Target, a GIY-YIG nuclease family protein: MKGRVRGMEELLEKVNKLPEEPGVYLFKDDAGQVLYVGKAVSLRHRVRSYFQGSQSPKVLALLEKARDLAYIVTANEVEALVLEANLIKQHRPRYNVVLKDDKTYPY

Starting binder, a 122-residue nanobody: QVQLVETGGGLVQAGGSLRLSCAASGNISDFIRIGWYRQAPGKQRELVAAIYSGGSTYYADSVQGRFTISRDNAKNAVYLQMNSLTPEDTAVYFCNAARFSPANPAEVESYWGQGTQVTVSS

Backbone model:
Amino acid sequence: MKGRVRGMEELLEKVNKLPEEPGVYLFKDDAGQVLYVGKAVSLRHRVRSYFQGSQSPKVLALLEKARDLAYIVTANEVEALVLEANLIKQHRPRYNVVLKDDKTYPY
Amino acid sequence: QVQLVETGGGLVQAGGSLRLSCAASGNISDFIRIGWYRQAPGKQRELVAAIYSGGSTYYADSVQGRFTISRDNAKNAVYLQMNSLTPEDTAVYFCNAARFSPANPAEVESYWGQGTQVTVSS
């Protein structure tokens, strides 16, 4: 099993090979724990955006821990939304909670 | 390796109903997404309905309100109840299931049945 530097390189290779299809993506740590679930109109474009430009400190913390990526292509954006909500409910990923708390929404 | 077998297809008059079944050789509770697709001759395969591991569902606009997807974990099967059928519903219907690989959880395994023909006559 290779170290974190190699894990990041493998992660970036997976990101560059993502399809330009709608779907849901899951960032995972090196132990396989789901850190974050998101949806996309284009998996490739959306996930690449995490590694381009400036990111908030909480997004940077997510990326520091992320070592792997899983994804599921969906038929369209509406299915992606439903599947995303299902997976967030199922996995309760830390960074879905942490990143939403940054919005300061009254709920 | 998981095998999916669809049953319940056939010929039905417009306005009628059919119930499709998808029986799995593996444990369906392991799947994050189980869906029904259909493909008419000369058309692309399209998602008709899906049910997810948490119980939520998705329906294509063309079938919303007429079709119902459900799962029965005890029988290890997923069903598609199709009501108010029209000739435009004529297609081969396929069951599809996806899960995270037990051996490599970052990878998704996807399985397809062989399909069952549904023909709706006018």
């Amino acid at each position: 099993m290779k170290g974190r530097v190699r894990g990041m390189e493998e992660l970036l290779e997976k990101v560059n090979k993502l399809p330009e299809e709608p779907g849901v993506y899951l960032f995972k740590d090196d132990a396989g724990q789901v850190l974050y679930v998101g949806k996309a109109v284009s998996l490739r474009h959306r996930v690449r955006s995490y590694f381009q430009g400036s990111q908030s400190p909480k997004v940077l913390a997510l990326l520091e821990k992320a070592r792997d990526l899983a994804y599921i292509v969906t038929a369209n954006e509406v299915e992606a939304l439903v599947l995303e909500a299902n997976l967030i409910k199922q996995h309760r990923p830390r960074y879905n909670v942490v990143l939403k708390d940054d919005k300061t929404y009254p709920y | 390796q998981v095998q999916l077998v669809e049953t319940g297809g056939g010929l039905v008059q417009a306005g009628g109903s059919l119930r499709l079944s998808c029986a799995a050789s593996g444990n369906i509770s392991d799947f994050i997404r189980i869906g029904w697709y259909r493909q008419a001759p000369g058309k692309q395969r399209e998602l008709v309905a899906a049910i997810y591991s948490g119980g939520s569902t998705y329906y294509a606009d063309s079938v919303q309100g007429r079709f119902t997807i459900s799962r029965d974990n005890a029988k290890n099967a997923v069903y598609l109840q199709m009501n108010s059928l029209t000739p435009e519903d004529t297609a081969v219907y396929f069951c599809n299931a996806a899960r995270f690989s037990p051996a490599n959880p970052a990878e998704v395994e996807s399985y397809w049945g062989q399909g069952t023909q549904v023909t709706v006559s006018s």

The site spanned a helical face of the target and the neighbouring strands. In the starting design, CDR2 lay along target helix residues V78 to Q90, while binder R33, L47, Y52 and Y58 converged on target E79. Binder I32, F100 and P105 met the strands at target L26, K28, A70 and I72. All structures and outcomes here were computed rather than measured, and real binding may differ.

## Trial 1: P105S

Relative to the starting design, P105S was predicted to favor complex formation. This CDR3 position kept its backbone hydrogen bond to target K28, and serine added a side-chain bond to the same lysine. That bond, which proline cannot make, probably explained the gain. The variant became the incumbent, the best design so far.

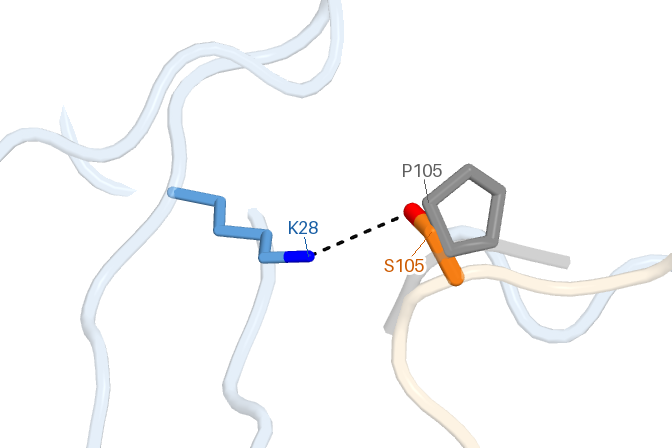
P105S beside target K28, with the old side chain in gray, the new one in orange and the target in blue. These views use one predicted model apiece and draw its polar contacts as dashes; the text counts only contacts that most of the models share.

## Trial 2: Y58K

With Y58K, predicted binding suffered severely. In CDR2, Y58 had hydrogen-bonded to target N76 and rested against V78 and E79, whereas the lysine variant could not be placed reliably. A positive charge near E79 was apparently no substitute for the ring and its hydroxyl.

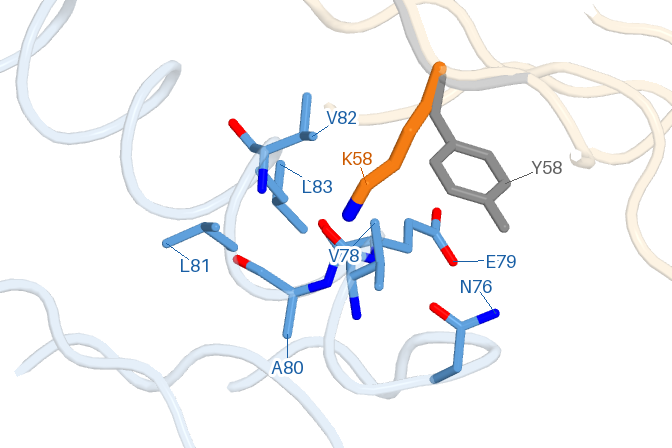
Y58K laid onto the earlier design's pose, with target residues including N76, V78 and E79.

## Trial 3: F100W

Relative to the incumbent, F100W made the modelled interaction stronger, and it was carried forward. Like phenylalanine, tryptophan at this CDR3 position lay against target L26, A70 and I72, and binder A106 now also reached A70. The larger ring may have covered this hydrophobic patch more fully.

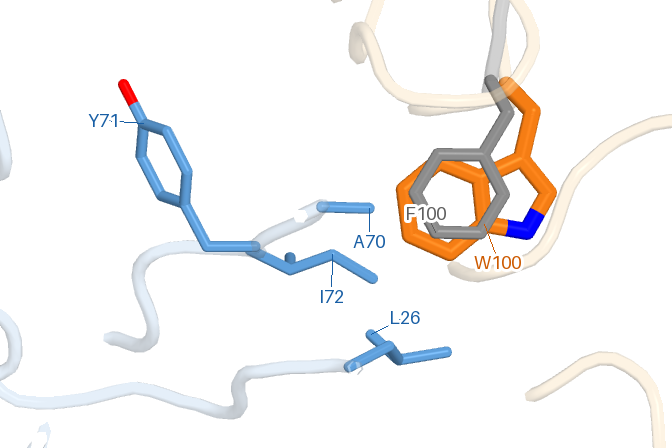
F100W with target L26, A70, Y71 and I72.

## Trial 4: R33T

Grafting R33T onto the incumbent greatly loosened its predicted grip. The CDR1 arginine had formed a salt bridge with target E79, and with short, neutral threonine no convincing binding mode emerged. Leaving E79 without a positive partner was the likely cause.

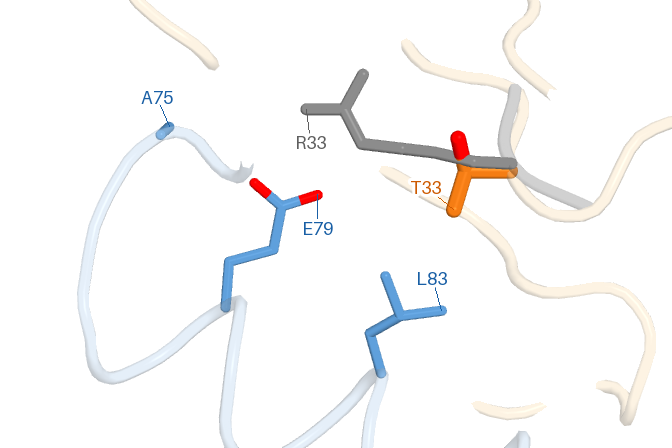
R33T superimposed on the earlier design's pose, with target A75, E79 and L83.

## Trial 5: A98R

Following A98R, the complex was predicted to be less stable. In CDR3, A98 had made no persistent target contact, while arginine hydrogen-bonded to the backbone of target V73. The added bond did not explain the loss, although crowding or repulsion between R98 and binder R33 was one possibility.

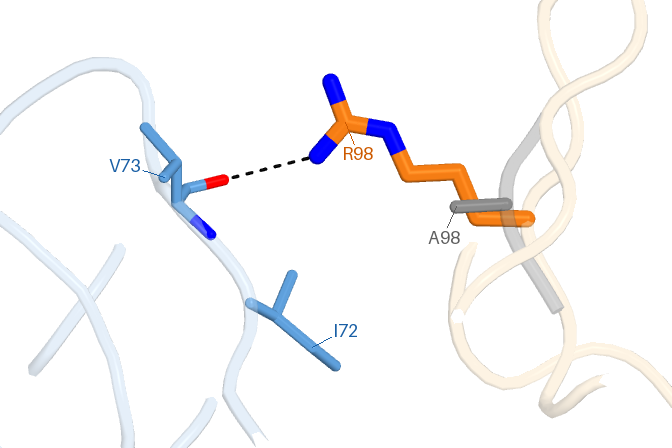
A98R with target I72 and V73.

## Trial 6: A106G

The prediction for A106G was essentially unaltered binding, and the incumbent stayed. This CDR3 position traded its packing against target A70 for a backbone-to-backbone hydrogen bond with Y71. Binder W100 also gained contact with target Y71, while S105 bonded to target D68 and lost its backbone bond to K28. These changes seemed to cancel.

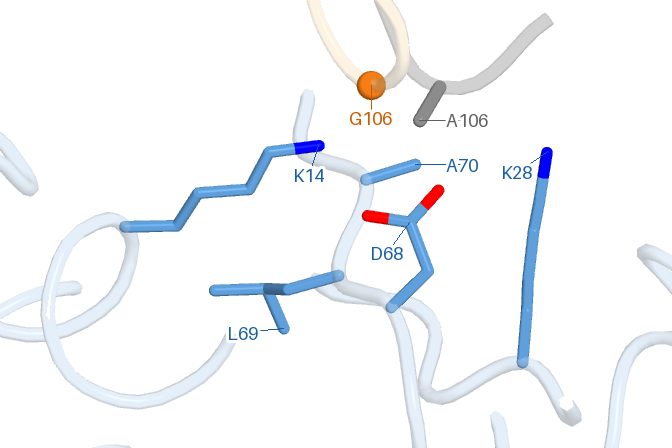
A106G with target K14, K28, D68, L69 and A70.

## Trial 7: A50E

Compared with the incumbent, A50E was predicted to strongly disfavor complex formation. In CDR2, A50 had only grazed target E79, and the glutamate variant found no dependable pose. A larger, acidic side chain there probably repelled E79 or crowded the binder residues around it.

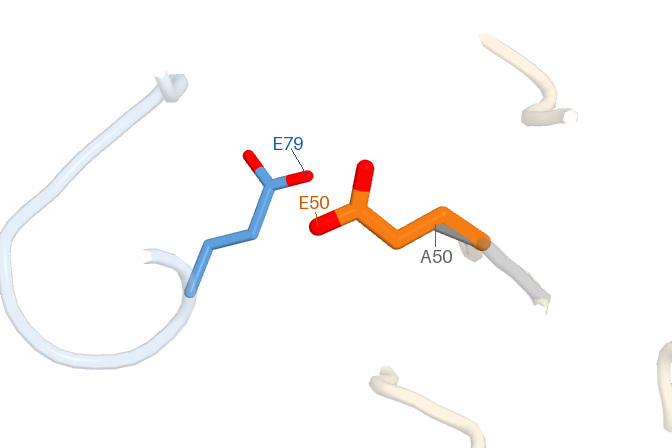
A50E laid onto the earlier design's pose, beside target E79.

## Trial 8: Y58D

In the case of Y58D, computed binding fell sharply. No trustworthy complex was obtained once the tyrosine that contacted target N76, V78 and E79 was gone. Aspartate was presumably too short to replace it, and would also have brought negative charge toward E79.

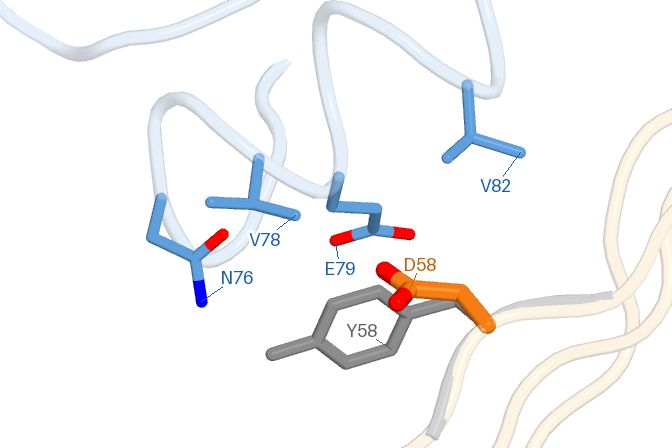
Y58D overlaid on the earlier design's pose, with target N76, V78, E79 and V82.

## Trial 9: I32L/S53G/G54Y

I32L/S53G/G54Y made the predicted interaction neither clearly stronger nor weaker, and was not kept. In CDR1, leucine lay against target I72 as isoleucine had, though binder W100 lost its contact there. In CDR2, S53G gave up hydrogen bonds to target N86 and Q90, and G54Y exchanged a backbone bond to N86 for packing against K89 and Q90. That packing, with a new bond from binder S56 to target N86, may have offset the losses.

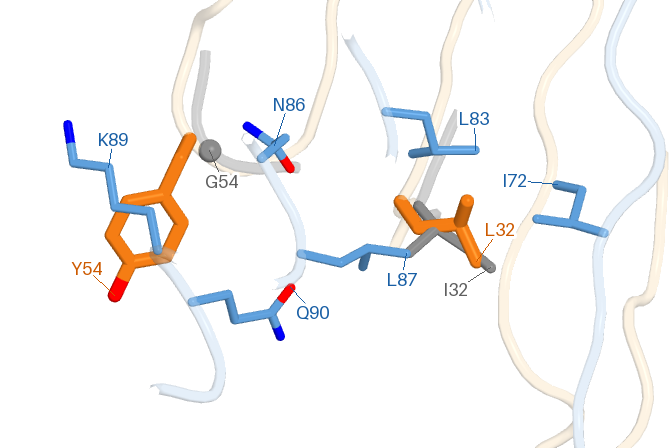
G54Y and I32L with target residues including I72, N86, K89 and Q90.

## Trial 10: S56R/Y58H/V108Y

Adding S56R/Y58H/V108Y to the incumbent loosened its modelled grip drastically, leaving no reliable pose. Binder S56 in CDR2 had only brushed target V82 and N86, as V108 in CDR3 had Y71 and I72. Losing the firmer contacts of Y58 was a plausible cause, given trials 2 and 8, but the bulkier residues at 56 and 108 could also have contributed.

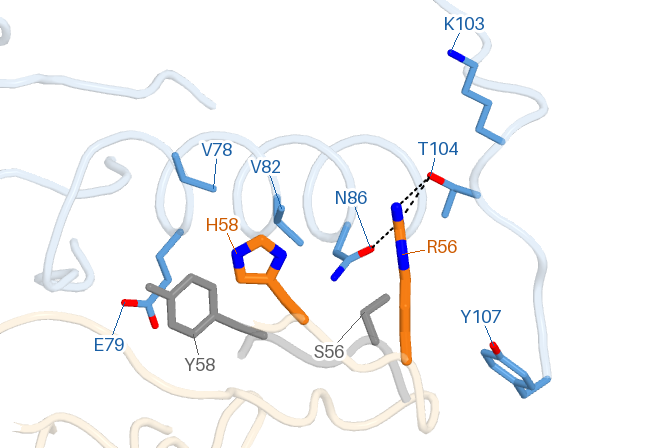
Y58H and S56R with target residues including V78, E79, V82 and N86.

## Trial 11: Y52N

After Y52N, the computed complex was far less stable. This CDR2 tyrosine had hydrogen-bonded to target E79 and lain along the helix against E79, V82, L83 and N86. The variant could not be positioned with confidence, suggesting that a small amide could not replace the ring's reach and surface.

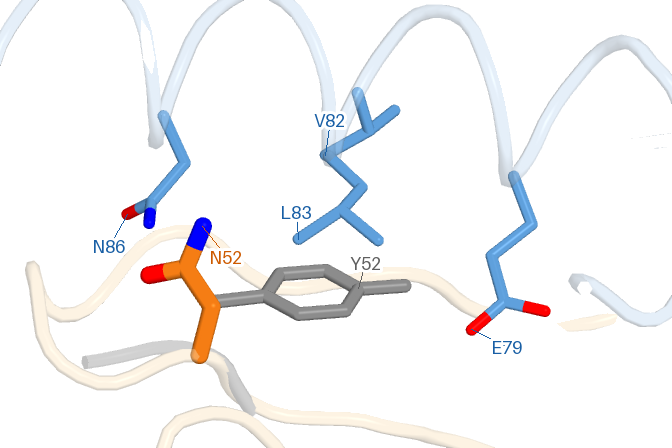
Y52N laid onto the earlier design's pose, with target E79, V82, L83 and N86.

## Trial 12: Y58M

Modelling of Y58M indicated greatly impaired binding. Methionine still rested against target V78 and E79, but the hydrogen bond to N76 was lost. Hydrophobic contact alone thus seemed insufficient, pointing to a need for the tyrosine's hydroxyl, its rigid ring, or both.

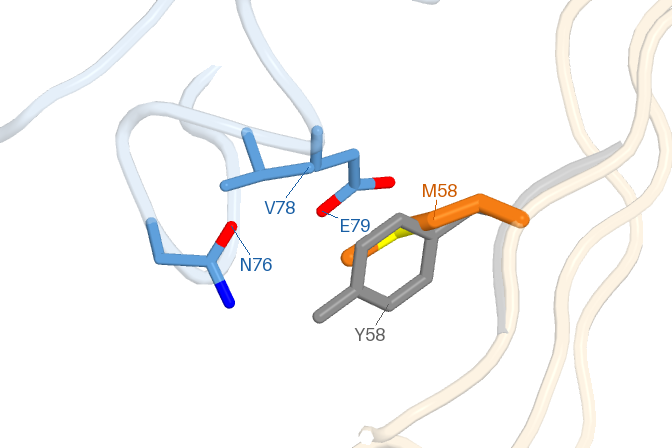
Y58M with target N76, V78 and E79.

## Trial 13: S53V/S56N/Y58F

Relative to the incumbent, S53V/S56N/Y58F was expected to disfavor complex formation heavily. Binder V53 lost serine's hydrogen bonds to target N86 and Q90, and N56 stayed in only glancing contact with V82 and N86. Binder F58 preserved the packing against target V78 and E79 but not the bond to N76. The missing hydroxyls at 53 and 58 offered a likely explanation, though their effects could not be separated.

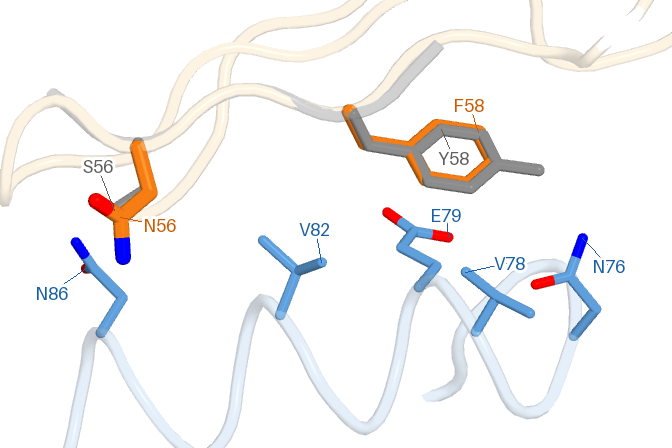
Y58F and S56N with target N76, V78, E79, V82 and N86.

## Trial 14: A50H/W100Y/A106Y

With A50H/W100Y/A106Y, predicted binding suffered badly, and no credible pose was found. Large rings replaced binder A50, near target E79, and A106, against target A70, while a smaller, more polar ring replaced W100 on the hydrophobic strand patch. Crowding at either alanine site was plausible, but no single swap could be blamed.

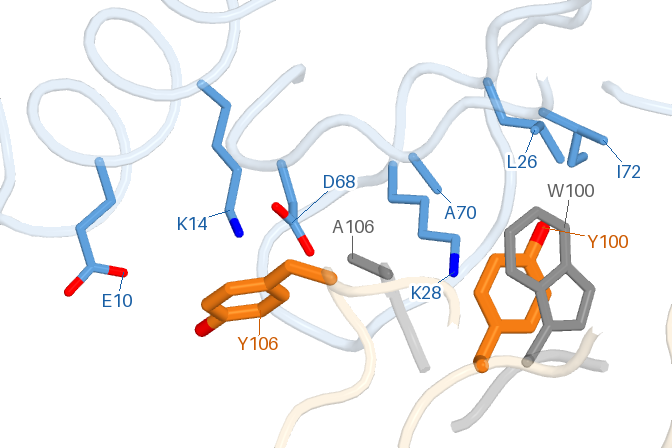
A106Y and W100Y with target residues including L26, K28, D68, A70 and I72.

## Trial 15: R33S/A98R/A106S

R33S/A98R/A106S made the predicted interaction stronger, and the variant became the incumbent. Binder S33 made no lasting target contact, but R98 took over the salt bridge to target E79 and also bonded to the V73 backbone. Binder S106 kept alanine's packing against target A70 and added hydrogen bonds to K28 and D68.

Removing R33 (trial 4) and adding R98 (trial 5) had each been unfavorable alone, and R98 had not paired with E79 while R33 was present. Shortening residue 33 may therefore have made room for the new arginine, although the gain could not be divided between this exchange and A106S.

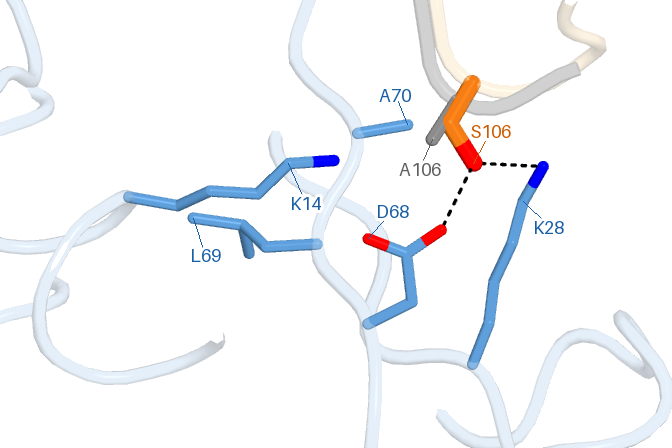
A106S with target K14, K28, D68, L69 and A70.

## Trial 16: Y52S

Introducing Y52S into the incumbent greatly weakened its expected hold on the target. The tyrosine had bonded to target E79 and covered the helix as far as N86, whereas the serine variant had no well-defined pose. As with asparagine, a short polar side chain apparently could not do that work.

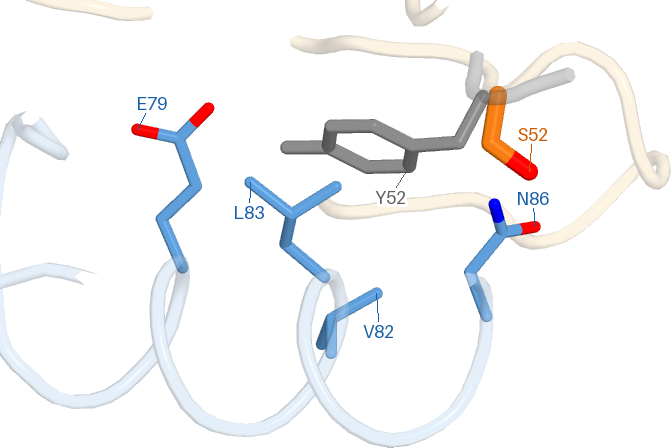
Y52S superimposed on the earlier design's pose, with target E79, V82, L83 and N86.

## Trial 17: T57V

Following T57V, the modelled complex was about equally stable, and the swap was not adopted. Threonine and valine, which are similar in shape, each only skimmed target V82 from CDR2. Binder G55 gained a backbone hydrogen bond to target N86, without evident benefit.

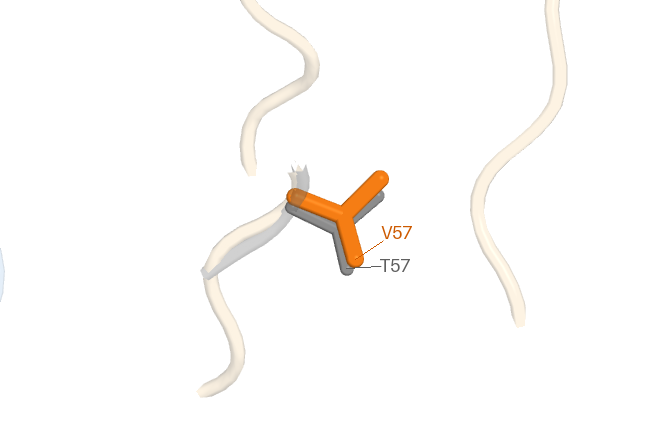
T57V, with no target residue close enough to be drawn.

## Final design

The best design came from trial 15 and carried R33S/A98R/F100W/P105S/A106S. It was predicted to bind far better than the starting nanobody, with a confidently modelled interface.

Final sequence: QVQLVETGGGLVQAGGSLRLSCAASGNISDFISIGWYRQAPGKQRELVAAIYSGGSTYYADSVQGRFTISRDNAKNAVYLQMNSLTPEDTAVYFCNARRWSPANSSEVESYWGQGTQVTVSS

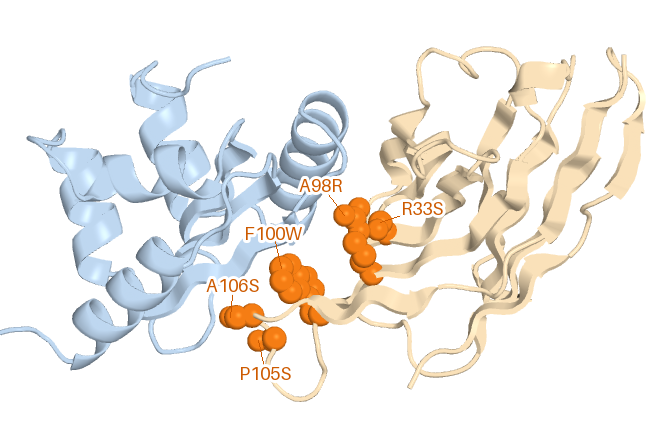
The whole final complex, with the target in pale blue, the binder in pale orange and side chains that differ from the start as orange spheres.

## What the predictions favored

On the helical face, the predictions favored tyrosines at binder positions 52 and 58, each combining ring packing with a hydrogen bond, to target E79 and N76 respectively. They also favored an arginine paired with E79, supplied from position 33 or, in the best design, from position 98 with a small residue at 33. At the edge, binder S53 and G54 bonded to the target around N86 and Q90, although another arrangement there performed comparably.

On the strands, the preference was for a large aromatic residue, tryptophan, at binder position 100 over target L26, A70 and I72, with an aliphatic residue at 32 alongside. Small hydrogen-bonding residues at binder 105 and 106 suited the charged patch formed by target K28 and D68.

The changes to avoid, on these predictions, were replacing either tyrosine, leaving target E79 without a positive partner, placing acidic residues near it, and keeping arginines at both 33 and 98. Binder position 50 appeared best left small.